Substitutions in a nanobody designed against an Actinomadura STAS domain protein

The target is a STAS domain-containing protein from Actinomadura, with this sequence: MTASPSALPLGPRLRVDMAAAGPWIVIELFGELDLATVPALMEQAETAIAMTGAPWLALDLSQVSFCDSSGLNAFIRLWKHLRKVRGELALLRPHRRVFNLLERTGLDGVMQICDTLPA

The starting nanobody, numbered sequentially like the target, is: QVQLVESGGGLVQPGGSLRLSCAASGFTFSSYQSSWVRQAPGEGFEWVSSIYDNGDVQDGDSAKGRFTTSRDDAKNTLYLQMSNLQPEDTGVYYCATWYRVRGDRLRVSWGQGTQVTVSS

Predicted starting complex, target first:
């Protein structure tokens, strides 16, 4: 498998990109979500929320290799903020380990988890 | 490179008016979505309004009835006309924009902000 081109660069353990997908702003996450990397996610996500009145925000988790309680806390904070501003949060394509963590904490019953974004 | 520069802030008495401007370079306001955002002392950011590429404006609760957002495409400048200002409107006002860089990839640019102070 050549798909893991040294997995992650030696720099930041989380890379954050943004893209448009119809009405959604998609935050694409690459790497690990923990106490040290969550600030990079929050900066991008909070900027998106601040710029849009009722944002539809998606976190693409398909390239997230690790997520701990700090990562889950970040999702909860964003979910609460988006509800407050009448926006939407979706979690896209979590790997099995991340999904199991969401399930064990009950967050799969609170948050929208999708393979594809609703139109 | 996208750059945004806000101006027009200052000190005003309650009930007064100010017009904020945001001049853009490296980006055309008519080509995507831009917003006014403010931050009061000790608080998080608050969305004030957005203007879309077609010129449509969406206002936040703080802006309705008092603030008007507009765009001058010839000057590539975004405006926020504020009227009947109250002490609660005190804060730093930022111009911010989404812009596309490749395909559907988005970038965000913020100005440095301009201070608005409403006080007797």
């Amino acid at each position: 498998m050549t798909a893991s081109p040294s997995a992650l660069p030696l720099g930041p353990r989380l890379r954050v990109d943004m893209a448009a997908a119809g009405p959604w702003i998609v935050i694409e996450l690459f790497g690990e979500l923990d106490l040290a990397t969550v600030p990079a996610l929050m900066e991008q996500a909070e900027t998106a929320i601040a710029m849009t009145g009722a944002p539809w925000l998606a976190l693409d988790l398909s390239q997230v290799s690790f997520c701990d309680s700090s990562g889950l806390n970040a999702f909860i904070r964003l979910w609460k903020h988006l509800r407050k501003v009448r926006g939407e949060l979706a979690l896209l394509r979590p790997h099995r380990r991340v999904f199991n963590l969401l399930e064990r904490t009950g967050l799969d019953g609170v948050m929208q988890i999708c393979d594809t974004l609703p139109a | 490179q996208v750059q945004l520069v806000e101006s027009g802030g200052g000190l005003v008495q309650p009930g007064g008016s100010l017009r904020l401007s945001c001049a853009a370079s490296g980006f055309t306001f008519s080509s995507y979505q831009s917003s006014w955002v403010r931050q009061a002392p000790g608080e998080g950011f608050e969305w004030v309004s957005s203007i879309y590429d077609n010129g449509d404006v969406q206002d936040g609760d703080s802006a309705k009835g008092r603030f008007t957002t507009s765009r001058d495409d010839a000057k590539n400048t975004l405006y926020l006309q504020m009227s009947n200002l109250q002490p609660e409107d005190t804060g730093v006002y930022y111009c911010a924009t989404w812009y596309r860089v490749r395909g559907d990839r988005l970038r965000v640019s913020w100005g440095q902000g301009t201070q608005v102070t409403v006080s007797s």

All structures and outcomes here are computed predictions of the interface, and none has been tested by experiment.

How would you characterise the impact of Ser50Arg and Leu106Phe on the bound state? It is predicted to be strongly destabilised relative to the parent, here the starting design. In the parent, Ser50 in CDR2 hydrogen-bonds to the backbone of target Met51. Leu106 in CDR3 forms a backbone hydrogen bond with target Met18 and rests against the strand from Met18 to Ala20. The candidate has no reliable bound model. Either larger side chain could crowd the interface, but their effects cannot be separated.

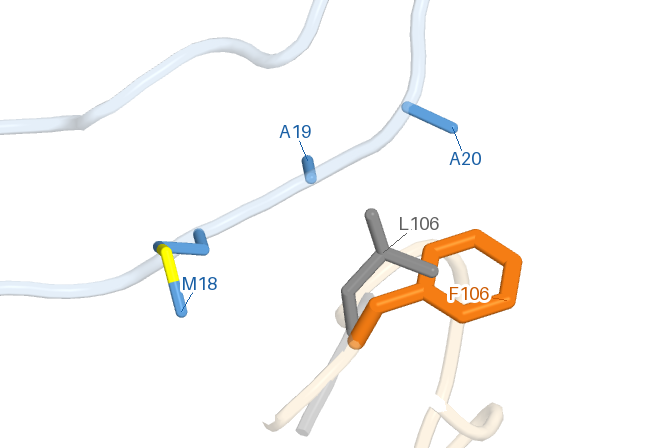
Leu106Phe is overlaid on the parent's pose near target Met18, Ala19 and Ala20, with the old side chain gray, the new one orange and target residues blue. In every panel, a dashed line is a polar contact in that particular model; a bond that most other predictions lack is treated as absent in the text.

Would you expect Trp98Ile and Leu106Ile to help this binder engage the target? Yes, they should help, and this candidate becomes the parent. In CDR3, Trp98 touches target Met18, Ile25, Ala48 and Met51, whereas Ile98 touches only Met51. Ile106 keeps the backbone bond to Met18 and trades contact with Ala20 for Ile25, while binder Val108 now reaches Met18. Smaller aliphatic groups may fit this hydrophobic patch more comfortably, though neither substitution can be credited alone.

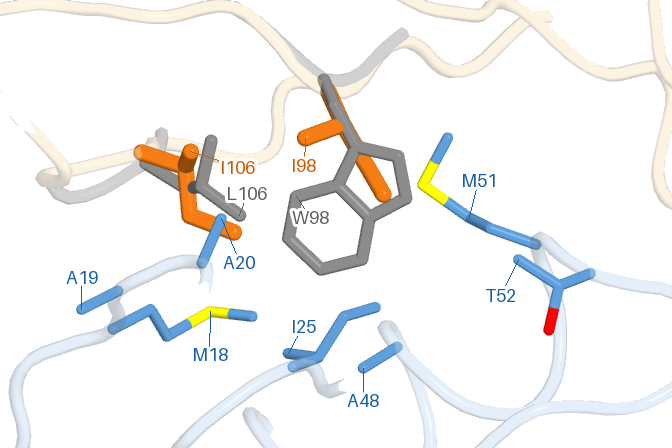
Trp98Ile and Leu106Ile are shown with target Met18, Ala19, Ala20, Ile25, Ala48 and Met51.

What happens to binding of the target when the binder carries Val108Pro? Predicted binding improves, and the substitution is carried forward. Like valine, the CDR3 proline lies against target Met18 and the helix residues Thr47 and Met51. Elsewhere, binder Tyr32 gains contact with target Ala20 and Trp110 with Met51, while Val37 leaves Ala50. Proline restricts the backbone, so it may hold the loop in a suitable shape while still offering a nonpolar surface.

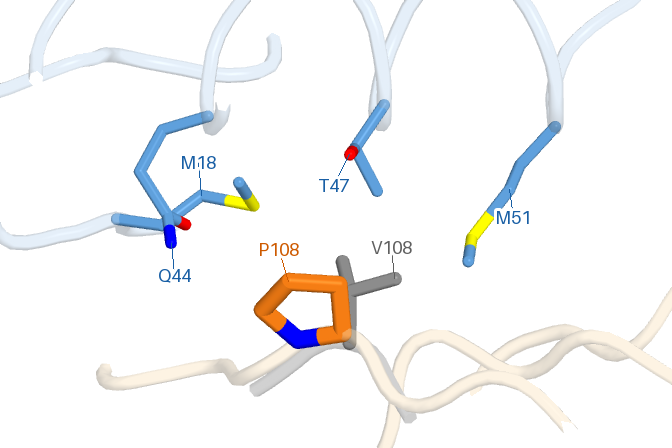
Val108Pro is shown with target Met18, Gln44, Thr47 and Met51.

Can Ser35Leu be regarded as beneficial for engagement of the target? No, it is predicted to be highly detrimental, and the parent stays. Ser35 in CDR1 sits against target Met51 and hydrogen-bonds to its backbone at the end of the helix. With leucine, no dependable complex emerges. Leucine lacks the hydroxyl for that bond and probably needs more room than the site offers.

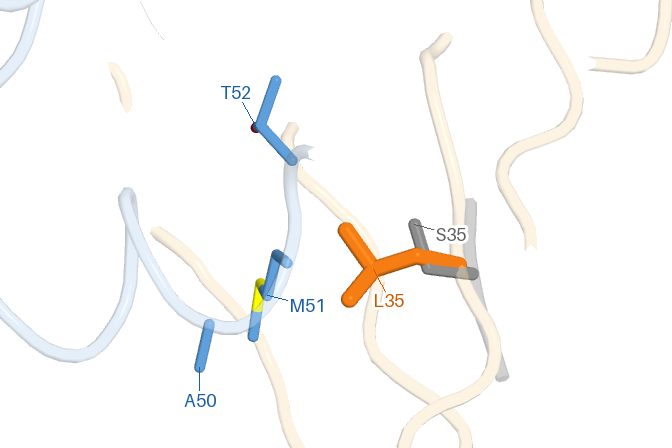
Ser35Leu is overlaid on the parent's pose beside target Ala50, Met51 and Thr52.

How is the bound state affected by Asp56Arg and Ile106Arg? It is expected to be much less stable, so both are dropped. Asp56 in CDR2 has no lasting contact with the target. Ile106, in this parent, lies against target Met18, Ala19, Ala20 and Ile25. The candidate cannot be placed on the target with confidence. A charge on that nonpolar patch is the likelier cause, although the pair leaves room for an effect of the charge reversal at 56.

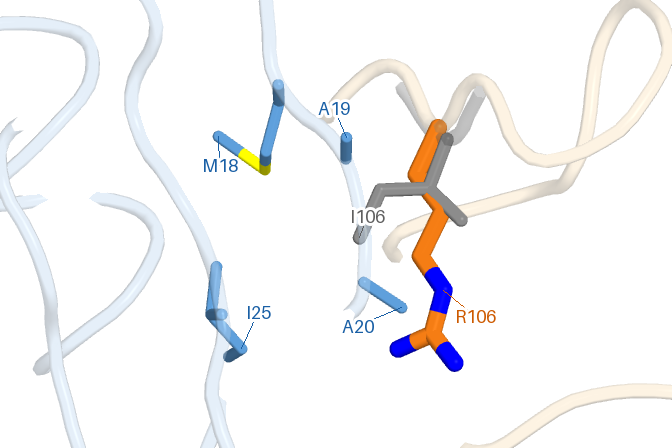
Ile106Arg is shown with target Met18, Ala19, Ala20 and Ile25.

Should Ser109Trp help the binder engage the target? No, it is predicted to hinder engagement severely and is not kept. This CDR3 position only grazes target Met51, whether it holds serine or tryptophan. Binder Val37 and Trp47 gain contact with target Ala50 as Trp110 loses it, and both Tyr32 and Ile106 come away from Ala20. The large ring may shift the binder's seating without adding useful packing of its own.

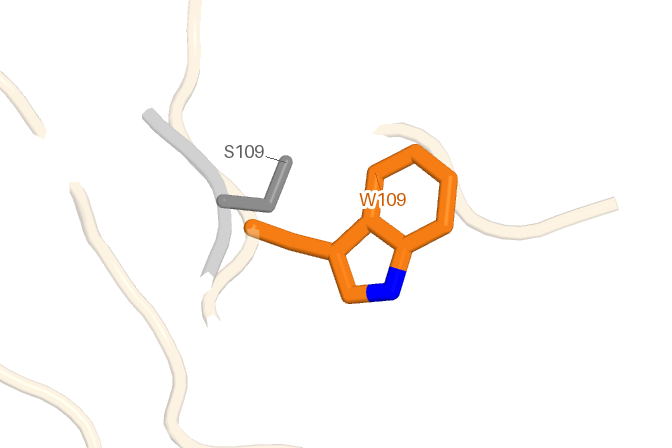
Ser109Trp is shown, with no target residue near enough to be drawn.

What becomes of binding when the binder carries Ser35Tyr? It probably deteriorates sharply, leaving the parent in place. The serine's hydrogen bond and close fit to target Met51 give way to a candidate with no trustworthy pose. Tyrosine has a hydroxyl, but holds it at the far end of a ring. Together with the leucine result, this suggests that position 35 needs to be small.

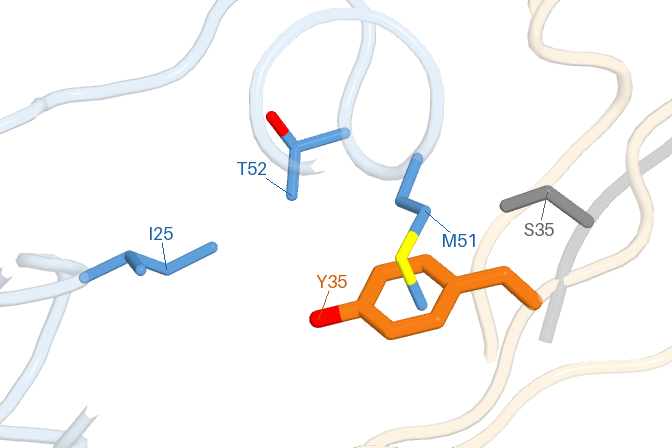
Ser35Tyr is shown with target Ile25, Met51 and Thr52.

Is Ile106Arg on its own beneficial for engagement? No, the prediction is that it does great harm, and it is rejected. Isoleucine provides a backbone bond to target Met18 and packing across Met18, Ala19, Ala20 and Ile25, while arginine yields no convincing complex. This substitution is thus enough for a loss like that seen alongside Asp56Arg. Plausibly, the nonpolar patch cannot compensate a long, charged side chain for the water it gives up.

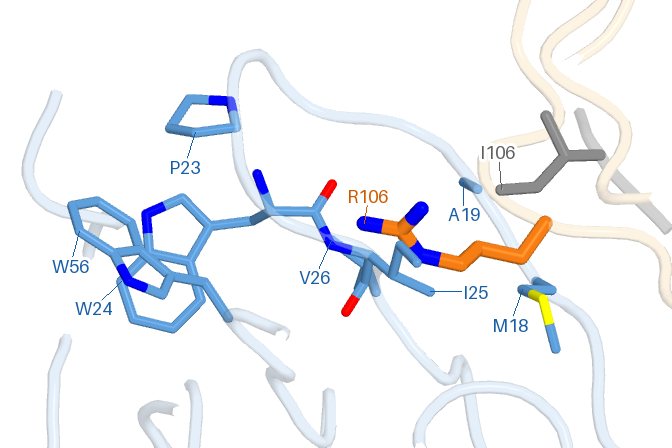
Ile106Arg is overlaid on the parent's pose among target residues including Met18, Ala19, Trp24 and Ile25.

How would you describe the impact of Asp104Asn on the bound state? The modelled bound state is stabilised, and this candidate becomes the parent. Both residues at this CDR3 position make the same backbone-to-backbone hydrogen bond with target Ala20. Binder Gln58 gains contact with target Gly53, and Trp110 loses Thr47. Removing a negative charge with little change in shape may suit the edge of this nonpolar strand, but the contacts offer no clear explanation.

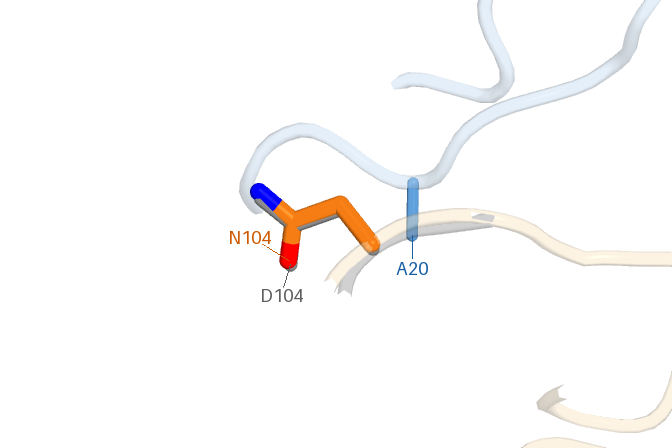
Asp104Asn is shown beside target Ala20.

Would you expect Gln58Ser and Ile106Arg to aid engagement? No, they should hinder it greatly, and neither is retained. The parent's Gln58 in CDR2 rests on target Gly53 in the loop after the helix, and its Ile106 covers the hydrophobic strand patch. No bound arrangement is confidently predicted for the candidate. Arginine at 106 has already had this effect alone, so little can be learned about serine at 58.

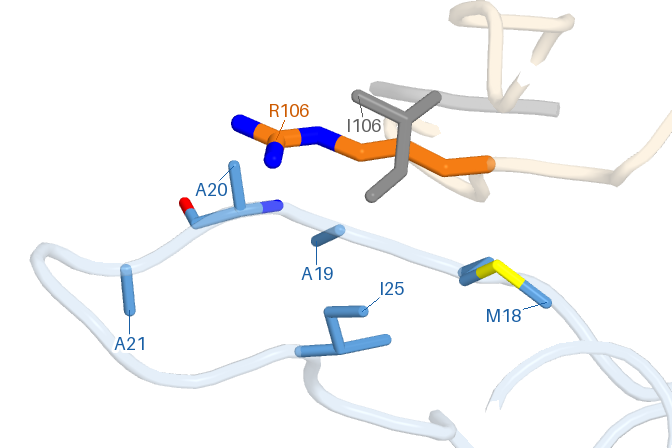
Ile106Arg is overlaid on the parent's pose with target Met18, Ala19, Ala20, Ala21 and Ile25.

What happens to binding with Asn104His and Ile106Val? Computed binding falls steeply, so the parent stands. Both backbone bonds, to target Ala20 and Met18, survive. Valine still touches Met18 and Ala19 but no longer reaches Ala20 or Ile25. Binder Arg105 gains contact with target Asp17, and Gln58 leaves Gly53. The shorter valine may underfill the patch, though histidine could share the blame. The backbone bonds alone appear insufficient.

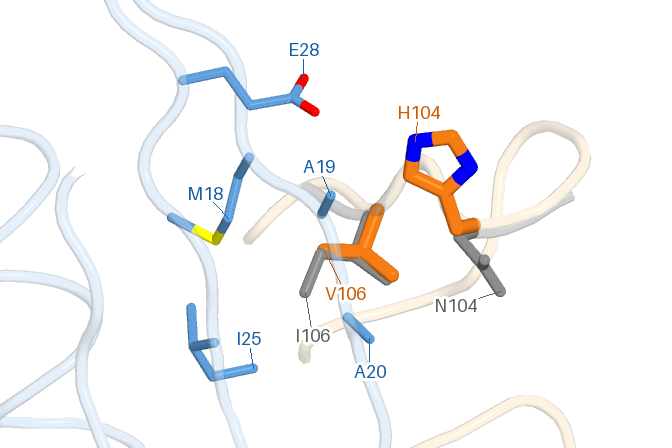
Asn104His and Ile106Val are shown with target Met18, Ala19, Ala20, Ile25 and Glu28.

Can Arg105Tyr be considered beneficial? No, it is expected to be very detrimental and is discarded. Arg105 in CDR3 only brushes target Asp17, Met18 and Ala19, while tyrosine settles against Ala19. Meanwhile, the binder loses Tyr32's contact with target Ala20, Gln33's hydrogen bond to Thr52 and Gln58's contact with Gly53. The ring may disturb the overall fit, and the positive charge it replaces may be useful near the acidic Asp17.

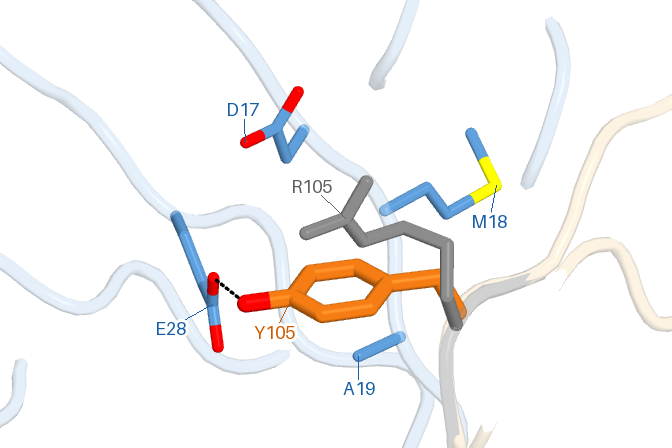
Arg105Tyr is shown with target Asp17, Met18, Ala19 and Glu28.

What does Tyr32Asp do to the bound state? It is predicted to destabilise it, and the parent is kept. Tyr32 in CDR1 leans on target Ala20, whereas aspartate makes no sustained contact. Binder Ser35, Val37 and Trp110 gain packing on target Met51, Ala50 and Thr47 respectively, but Gln33 loses its bond to Thr52 and Gln58 leaves Gly53. A short, charged side chain seems a poor replacement for a ring covering an alanine.

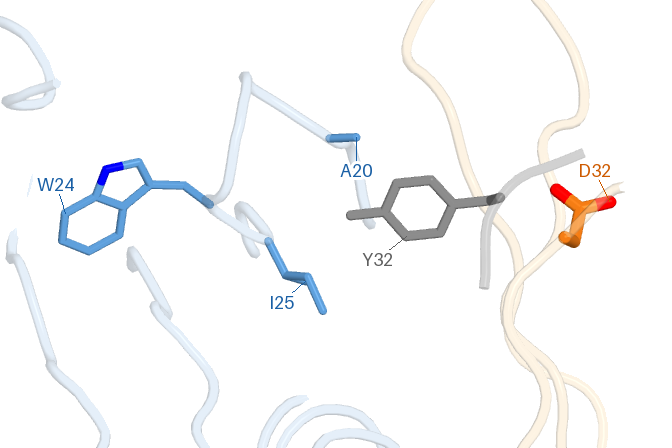
Tyr32Asp is shown with target Ala20, Trp24 and Ile25.

Would Ile106Leu help the binder engage the target? No, predicted engagement seems essentially unaffected, so isoleucine stays. Leucine preserves the backbone bond to target Met18 and the packing from Met18 to Ala20, but misses Ile25. Binder Ile98 now touches Met18, and Asn104 gains a hydrogen bond to the backbone of Ala20. Either isomer appears to suit the patch. This hints that the earlier paired gain owes more to Trp98Ile, although the surrounding residues have since changed.

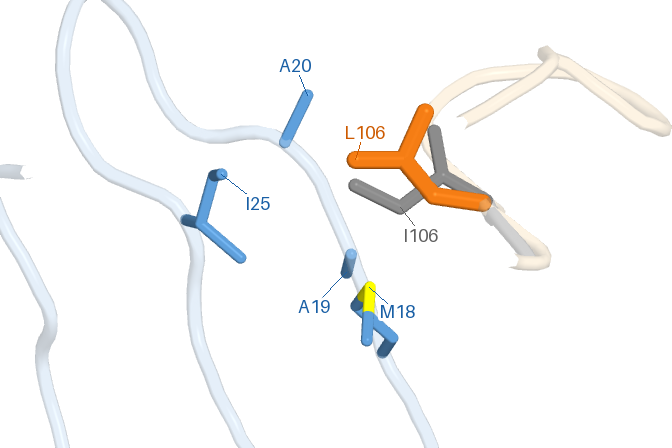
Ile106Leu is shown with target Met18, Ala19, Ala20 and Ile25.

How does binding fare when the binder carries Arg105Trp? It probably deteriorates a great deal, and arginine remains. Tryptophan lies against target Asp17, which arginine only skims, and binder Val37 and Trp110 pick up target Ala50 and Thr47. However, the same Tyr32, Gln33 and Gln58 interactions disappear as with tyrosine. Two aromatics giving the same pattern suggests that this site prefers a flexible or positively charged side chain.

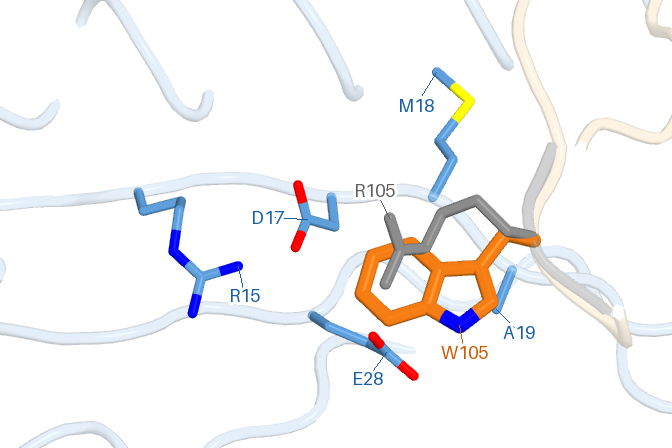
Arg105Trp is shown with target Arg15, Asp17, Met18, Ala19 and Glu28.

Can Gln58Leu and Pro108Met be regarded as beneficial for engagement? No, they are predicted to be detrimental and are not adopted. Leu58 loses glutamine's contact with target Gly53. Met108 retains proline's partners, target Met18, Thr47 and Met51, and adds Gln44 and Ala48. Binder Arg105 and Arg107 form salt bridges with target Glu28 and Asp17 respectively, and Trp110 touches Thr47. These additions do not explain the decline. Losing proline's rigidity or the Gly53 contact might, but the pair cannot distinguish them.

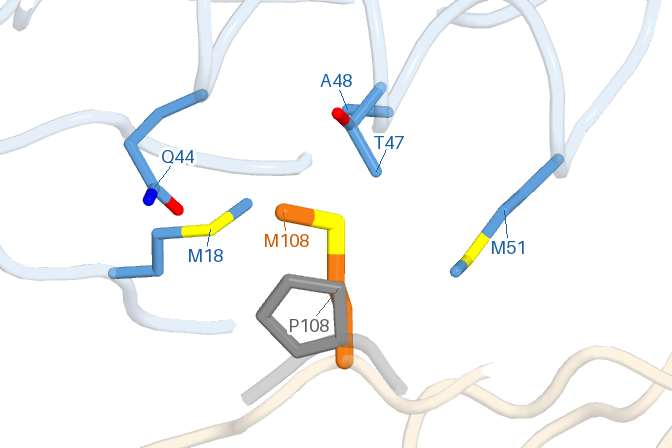
Pro108Met is shown with target Met18, Gln44, Thr47, Ala48 and Met51.

The best design overall carries Trp98Ile, Asp104Asn, Leu106Ile and Val108Pro. It has a confidently modelled interface and is predicted to bind far better than the starting nanobody. Its sequence is: QVQLVESGGGLVQPGGSLRLSCAASGFTFSSYQSSWVRQAPGEGFEWVSSIYDNGDVQDGDSAKGRFTTSRDDAKNTLYLQMSNLQPEDTGVYYCATIYRVRGNRIRPSWGQGTQVTVSS

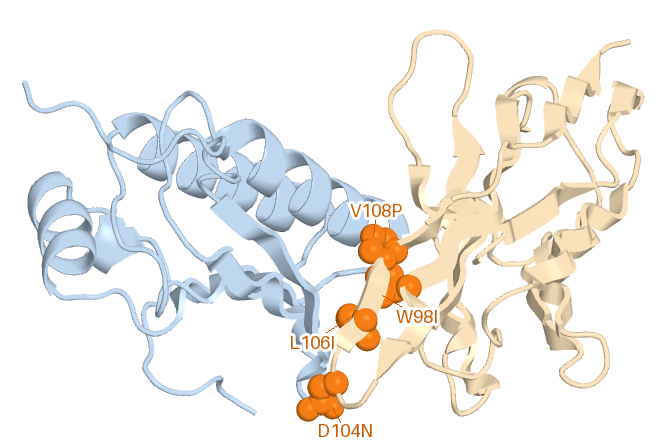
The whole final complex is shown with the target pale blue, the binder pale orange and the side chains that differ from the start as orange spheres.

What does this target want from a binder? The predictions favor compact nonpolar coverage of the patch formed by its Met18 to Ala20 strand, Ile25, and the helix bearing Thr47, Ala50 and Met51. Target Met51 is central, touched by binder Ala96, Ile98, Pro108 and Trp110 and hydrogen-bonded through its backbone to Ser35. Along the strand, binder positions 104 and 106 supply backbone bonds, with neutral asparagine favored at 104 and isoleucine or leucine at 106. Proline is preferred to valine at 108, and a small serine at 35.

Around this core, the favored design keeps binder Tyr32 on target Ala20, Phe45 on Ala50, and Gln33, Trp47 and Gln58 against the Thr52 and Gly53 loop. The predictions argue against bulk at 35, arginine at 106, aromatic rings at 105, tryptophan at 109 and aspartate at 32. They also caution against choosing a side chain simply because it touches more of the target, since a comfortable fit appears to matter more.